Designing a minibinder against the putative N-acetyltransferase YsnE

The target is the putative N-acetyltransferase YsnE from Bacteroidota.

Target sequence: MIQLIRTDSGNKDFIELVKHLDADLAEKDGDDHAFYNQFNKIDKIKFVVVAYESGKPLGCGAIKEFDPVTMEVKRMFVHHENRGKGIASKILSELENWAKELSFSKCVLETGKRQKEAIELYKKNNYQLISNYGQYIGVENSLCFEKELK

Starting binder: SERLRLALAESVADYEESIRELRQLRARYRRLSGGGGAYAKHIRFIENSIAHYQEMHARYSRALREVLAAEAQ

Every structure and binding effect described here, however reasonable, is computed rather than measured.

1. The binder changes p.Leu22Tyr/p.Tyr53Asn score far below the starting design, which remains the parent, the best design so far. Tyr22 keeps leucine's contacts with target Phe39 and Ile42 and adds a hydrogen bond to target Asp43. The shorter Asn53, however, gives up tyrosine's hydrogen bonds to target Asp43 and Lys64. Either change could be responsible.

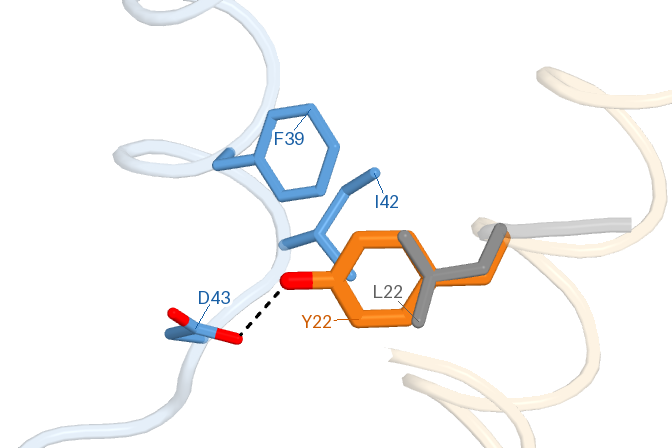
The change p.Leu22Tyr, with the old side chain in gray, the new one in orange and target Phe39, Ile42 and Asp43 in blue. The close-ups each come from a single predicted structure, whose polar contacts are dashed; only those that persist from model to model count as bonds in the text.

2. The combination p.Glu17Arg/p.Tyr29Glu/p.Arg59Met is predicted to diminish binding and is dropped. Reversing the charge at binder position 17 removes a salt bridge to target Lys44, and binder Glu21 loses its bridge to the same lysine. Glu29 and Met59 still touch target Phe35 and Pro68, respectively, so lost charge pairing is a plausible, though unisolated, cause.

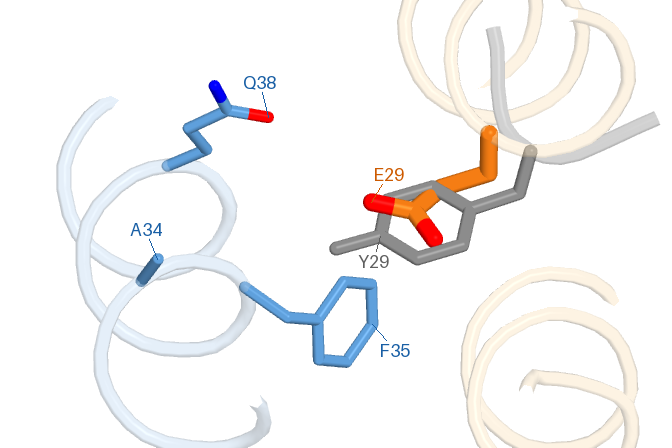
The change p.Tyr29Glu beside target Ala34, Phe35 and Gln38.

3. With p.Tyr15Phe, the design comes out ahead in the prediction and becomes the parent. Tyr15 rests against target Lys64, whereas phenylalanine, lacking the hydroxyl, only grazes target Glu65. Binder Ser11 gains a hydrogen bond to that glutamate, and binder Leu25 and Tyr60 reach target Phe39 and Pro68, although hydrogen bonds to target Ile42 and Asp43 lapse. The benefit may be an indirect resettling of the helices.

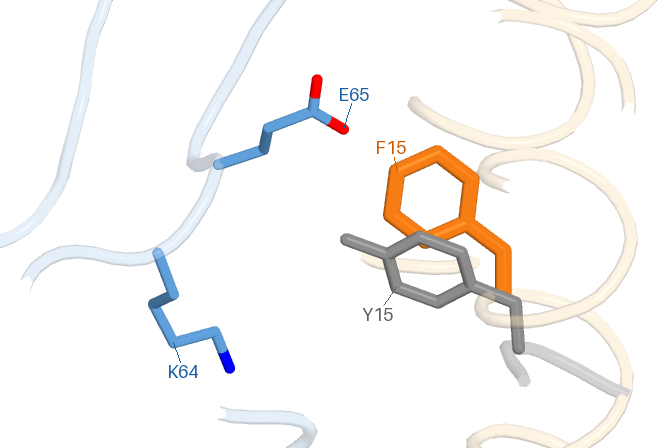
The change p.Tyr15Phe near target Lys64 and Glu65.

4. The change p.Ser49Tyr scores about level with the parent and is not kept. Serine touches only target Phe39, while tyrosine also reaches target Gln135 and hydrogen-bonds to Asp43. Binder His42 and His52 both lose their hydrogen bonds, which may cancel the gain.

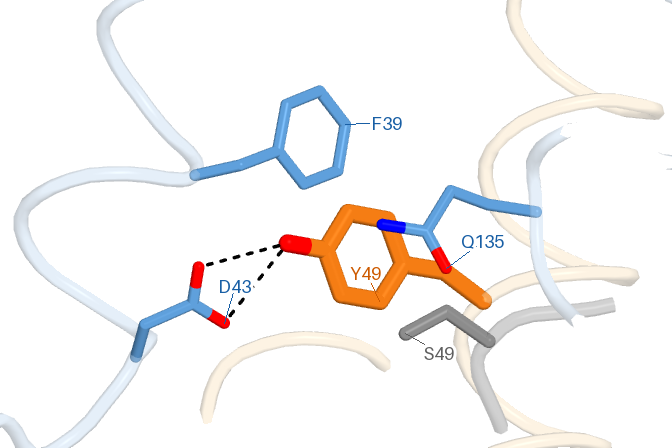
The change p.Ser49Tyr with target Phe39, Asp43 and Gln135.

5. The set p.His42Glu/p.Phe45Val/p.Ser49Arg falls far behind in the prediction. Binder Phe45 contacts target Phe35, Tyr36, Phe39, Gln135, Tyr136 and Val139, of which the small valine retains only the phenylalanines. Glu42 loses histidine's hydrogen bond to target Asp32. Arg49 forms a salt bridge with target Asp43 but approaches the like charge of target Lys74. Lost packing and repulsion may both contribute.

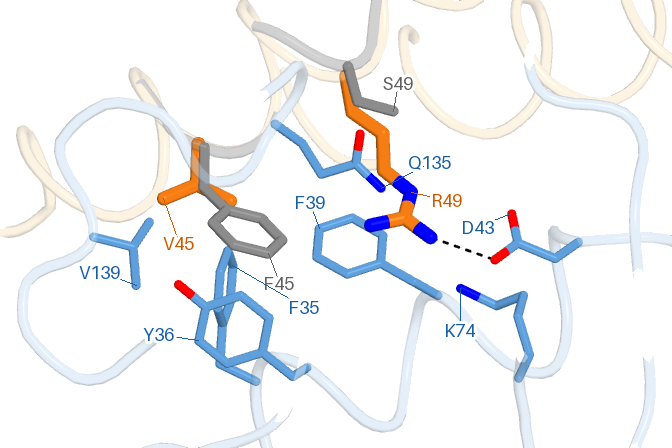
The changes p.Phe45Val/p.Ser49Arg among target Phe35, Tyr36, Phe39, Asp43, Lys74, Gln135 and Val139.

6. The pair p.Tyr29Leu/p.Phe45His is predicted to diminish binding greatly. In the parent, Tyr29 lies against target Phe35 and hydrogen-bonds to target Gln38, while Phe45 occupies the target's aromatic patch. The variant cannot be placed reliably, so its contacts are unknown. A smaller, more polar histidine may suit that patch poorly, but the tyrosine is lost too.

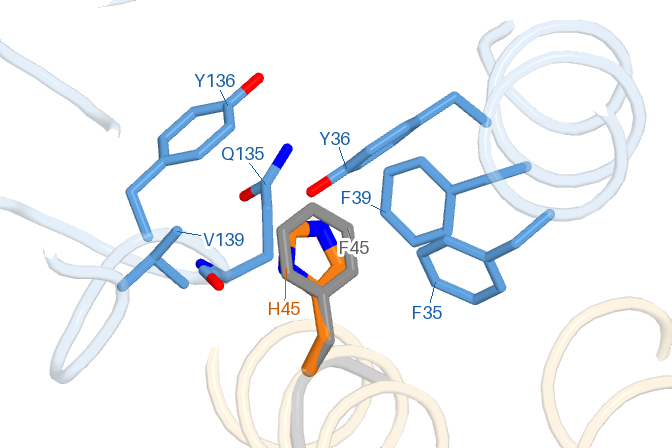
The change p.Phe45His with target Phe35, Tyr36, Phe39, Gln135, Tyr136 and Val139.

7. The change p.Leu25His scores far below the parent. From the binder's first helix, leucine covers target Gln38, Phe39 and Ile42, whereas histidine keeps only Phe39. Binder His42 also loses its bond to target Asp32. In this parent, the polar ring seems to fit a largely nonpolar surface less well.

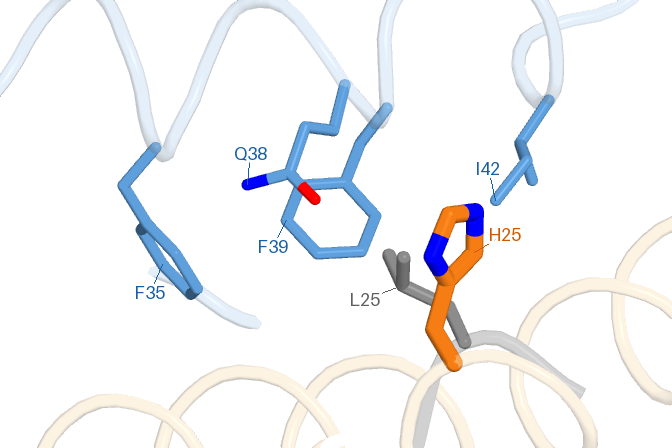
The change p.Leu25His facing target Phe35, Gln38, Phe39 and Ile42.

8. With p.His42Met, the design comes out behind in the prediction. Methionine preserves contact with target Phe35 and touches target Asp32, but cannot donate histidine's hydrogen bond to the carboxylate. No other contacts shift, so that missing bond is the likeliest explanation.

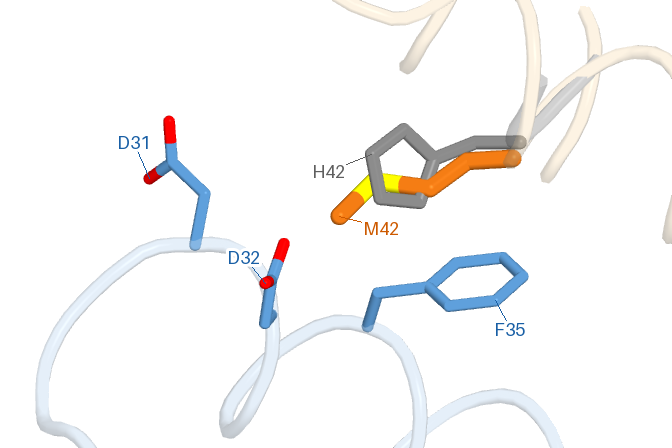
The change p.His42Met beside target Asp31, Asp32 and Phe35.

9. The change p.His52Gln is predicted to diminish binding sharply. Histidine, on the binder's second helix, lies against target Phe66 and hydrogen-bonds to its backbone. Glutamine bonds to target Gln135 instead, and the first helix loses links to target Glu65 and Lys44. A ring that combines packing with hydrogen bonding appears to suit this target strand better than a flexible amide.

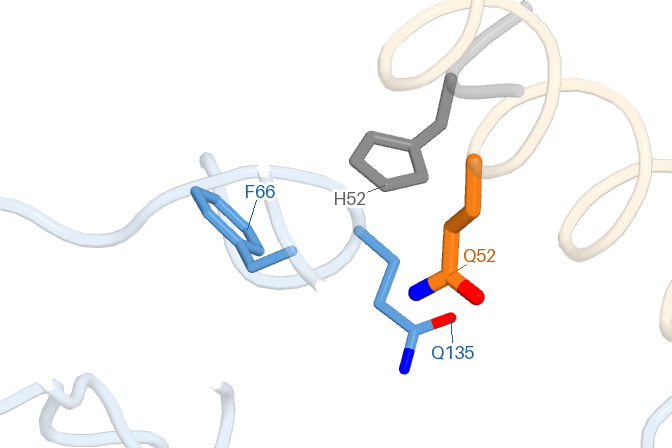
The change p.His52Gln with target Phe66 and Gln135.

10. The design carrying p.Glu10Arg/p.Asp14Trp scores far below the parent. Both original acids form salt bridges with target Lys46, and the replacements offer it a positive charge and a bulky ring. No dependable bound arrangement emerges, so the role of the lost bridges is an inference.

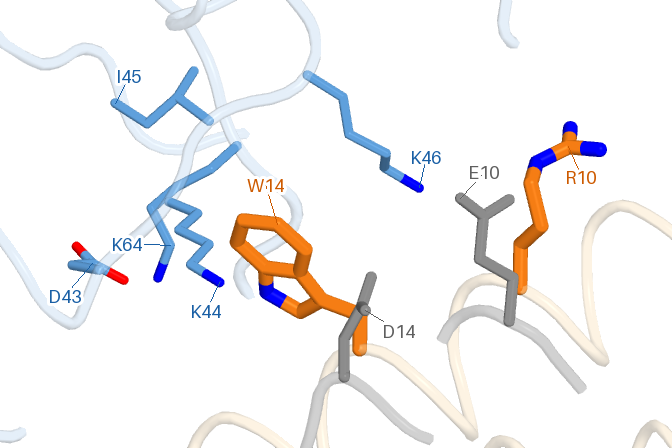
The changes p.Glu10Arg/p.Asp14Trp with target Asp43, Lys44, Ile45, Lys46 and Lys64.

11. Tried alone, p.Leu22Tyr comes out far behind in the prediction. As in step 1, tyrosine retains target Phe39 and Ile42 and bonds to Asp43. Meanwhile, binder Ser49 leaves target Phe39 and binder His42 loses its hydrogen bond. Other contacts are gained, so the balance does not explain the large penalty, though the bigger ring may crowd the site.

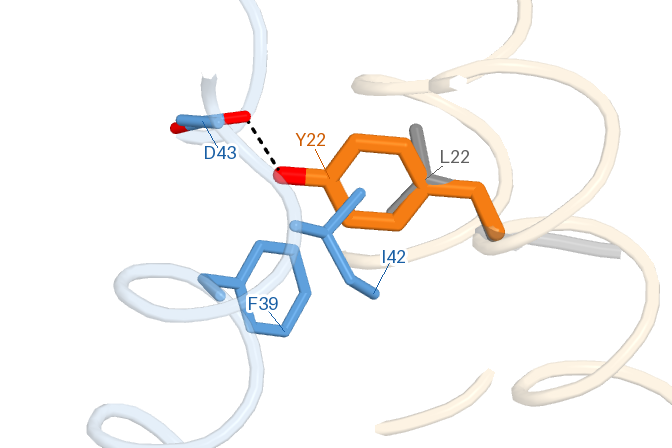
The single change p.Leu22Tyr against target Phe39, Ile42 and Asp43.

12. Together, p.His42Trp/p.Tyr60Pro are predicted to diminish binding severely. Tryptophan spreads across target Asp32, Phe35 and Tyr36 without keeping histidine's hydrogen bond. Pro60 gives up tyrosine's contacts with target Glu65 and Pro68 and, lacking a backbone amide hydrogen, may distort the binder's second helix.

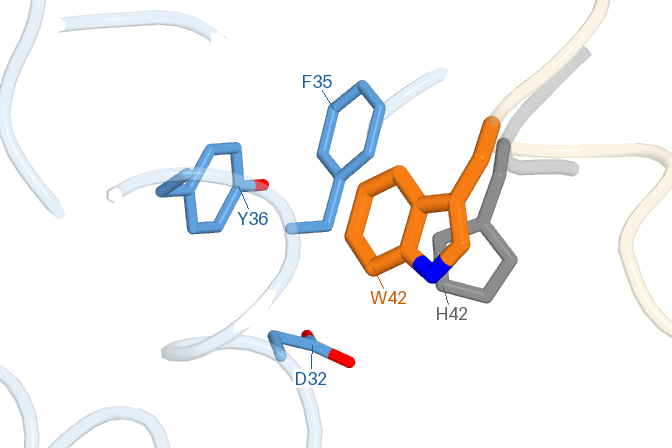
The change p.His42Trp near target Asp32, Phe35 and Tyr36.

13. The change p.Tyr60Asn scores far below the parent, still the design from step 3. Tyrosine rests on target Glu65 and Pro68, while the short asparagine merely brushes Glu65. This suggests that the ring's reach and surface matter, and that their loss could also contribute in step 12.

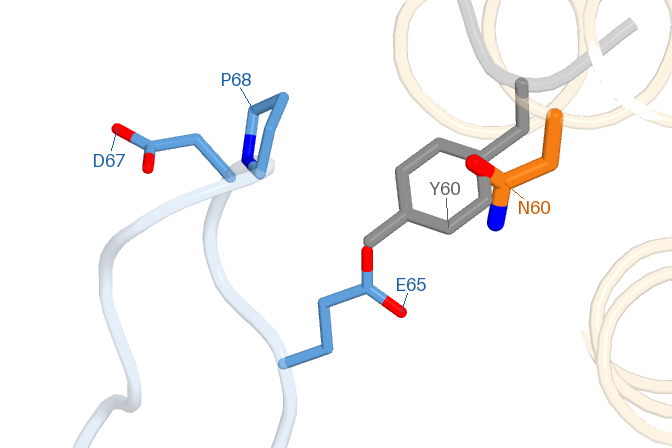
The change p.Tyr60Asn beside target Glu65, Asp67 and Pro68.

14. The pair p.Val12Ile/p.Ala58Glu is predicted to boost binding, and both changes enter the parent. Neither binder position makes lasting contact with the target before or after, so contacts do not explain the gain. An effect on the binder's own packing or surface charge is possible.

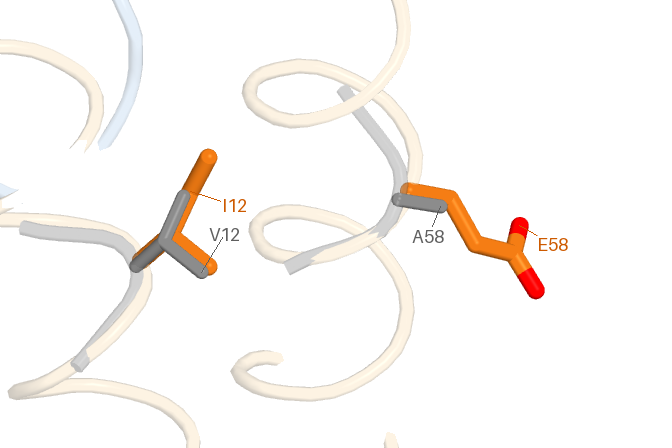
The changes p.Val12Ile/p.Ala58Glu, with no target residue near enough to draw.

15. With p.Leu25His/p.Ser49Tyr/p.Met56Gln, the design scores above the parent and replaces it. Where serine meets only target Phe39, Tyr49 also covers target Ile42, Asp43 and Gln135, hydrogen-bonding to Asp43. His25 retains this parent's contacts with target Gln38 and Phe39, and Gln56, like methionine, touches target Asp67. Binder Ser18 and Tyr53 regain hydrogen bonds, while binder His42 loses its own. In the earlier parent, His25 alone is strongly unfavorable and Tyr49 alone is neutral, so the gain may reflect cooperation, the new background or Gln56. Unlike in step 4, binder His52 keeps its backbone bond to the target.

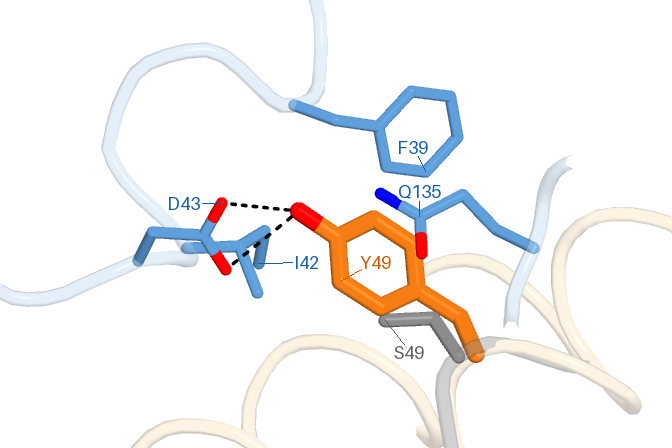
The change p.Ser49Tyr among target Phe39, Ile42, Asp43 and Gln135.

16. The pair p.Asp14Glu/p.Glu21Asn comes out behind the new parent in the prediction. Asp14 touches target Lys44 and pairs with Lys46, whereas the longer glutamate scarcely meets Lys46. Neutral Asn21 loses both the salt bridge to target Lys44 and contact with target Ile42. The placement of an acid may matter as well as its charge.

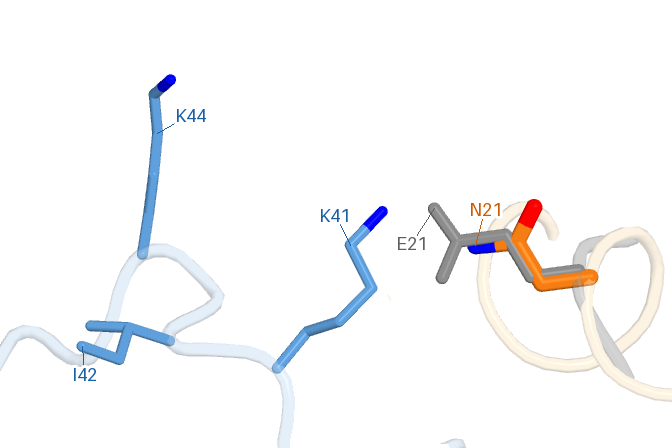
The change p.Glu21Asn near target Lys41, Ile42 and Lys44.

17. The combination p.Asp14Phe/p.His52Tyr/p.Tyr53Gln scores far below the parent. It replaces the binder's partners for target Lys46, Phe66 and Asp43, respectively. The modelled complex is too uncertain to reveal new contacts, and no single change can be blamed.

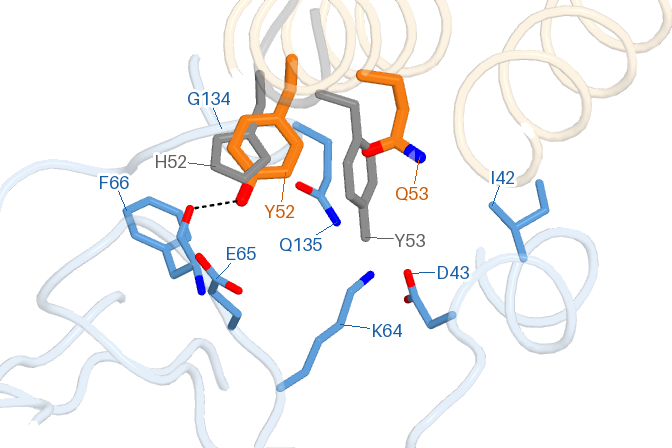
The changes p.His52Tyr/p.Tyr53Gln with target residues including Asp43, Lys64, Phe66 and Gln135.

18. The changes p.His42Lys/p.Gln56Arg are predicted to diminish binding greatly. Lys42, like histidine, touches target Phe35. Arg56 leaves target Asp67 and bonds to the backbone of target Glu65 and Phe66, but brings its positive charge near target Lys64. Binder His52 loses its own backbone bond, so repulsion and competition may outweigh the new contacts.

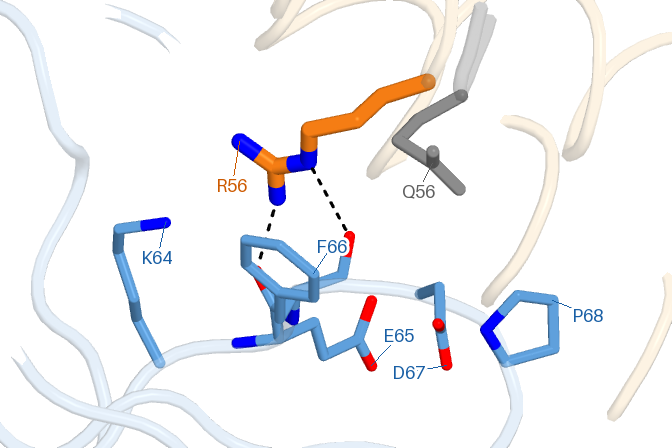
The change p.Gln56Arg along target Lys64, Glu65, Phe66, Asp67 and Pro68.

19. The set p.Leu22Ile/p.Ile46Thr/p.Tyr49Phe lands far behind in the prediction, and the parent stands. Binder Ile22 and Thr46 keep their predecessors' partners, including target Phe39, though with altered shape or polarity. Without the hydroxyl, Phe49 loses the hydrogen bond to target Asp43 and contact with target Ile42. The first helix also loses packing against target Lys44. The hydroxyl may matter, but this step does not isolate it.

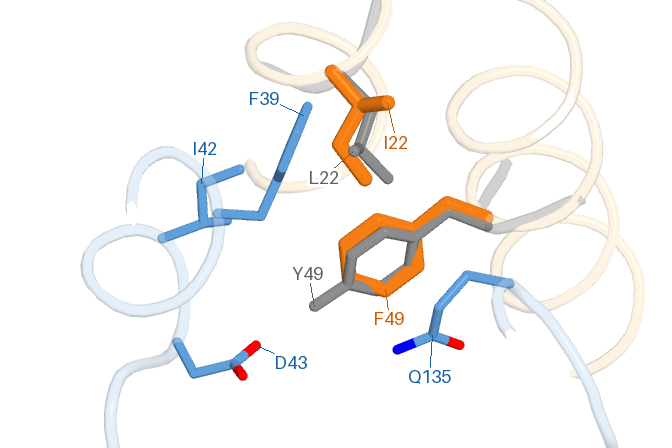
The changes p.Leu22Ile/p.Tyr49Phe beside target Phe39, Ile42, Asp43 and Gln135.

The best design overall comes from step 15 and carries p.Val12Ile/p.Tyr15Phe/p.Leu25His/p.Ser49Tyr/p.Met56Gln/p.Ala58Glu. It scores far above the starting binder, and its interface is predicted with confidence.

Final binder: SERLRLALAESIADFEESIRELRQHRARYRRLSGGGGAYAKHIRFIENYIAHYQEQHERYSRALREVLAAEAQ

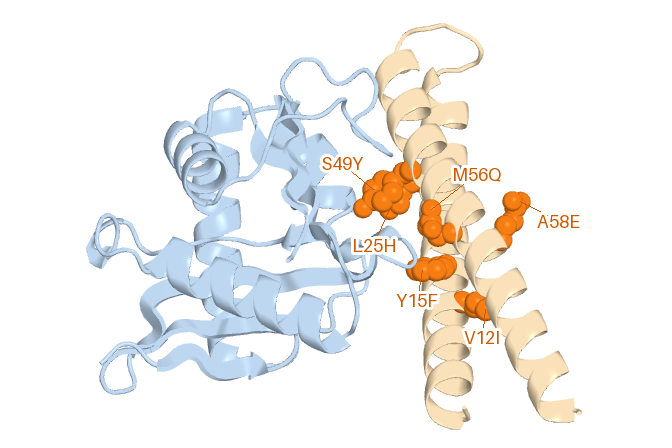
The whole final complex, with the target in pale blue, the binder in pale orange and side chains that differ from the start as orange spheres.

Against YsnE, the predictions favor a binder that covers target Phe35, Phe39 and Ile42 with well-fitted nonpolar surface, notably binder Leu22 and the aromatic Phe45, flanked by Tyr29 and Ile46. Along the target's Glu65 to Pro68 stretch, they favor histidine at binder position 52 for packing and a backbone hydrogen bond, and tyrosine at 60 for reach. Acids at binder positions 10, 14, 17 and 21 pair with target Lys44 and Lys46, while binder Tyr49 and Tyr53 hydrogen-bond to target Asp43. Phenylalanine is preferred to tyrosine at binder position 15, and histidine to methionine at 42. Binder His25, Tyr49 and Gln56 are supported only as a set, as are Ile12 and Glu58 outside the interface.

The predictions disfavor tyrosine at binder position 22, amides in place of the rings at 52 and 60, and designs that shrink Phe45, remove the paired acids or put arginine near target Lys64 or Lys74. An added hydrogen bond or salt bridge does not by itself assure a predicted gain, so each change is best judged together with what it does to the rest of the interface.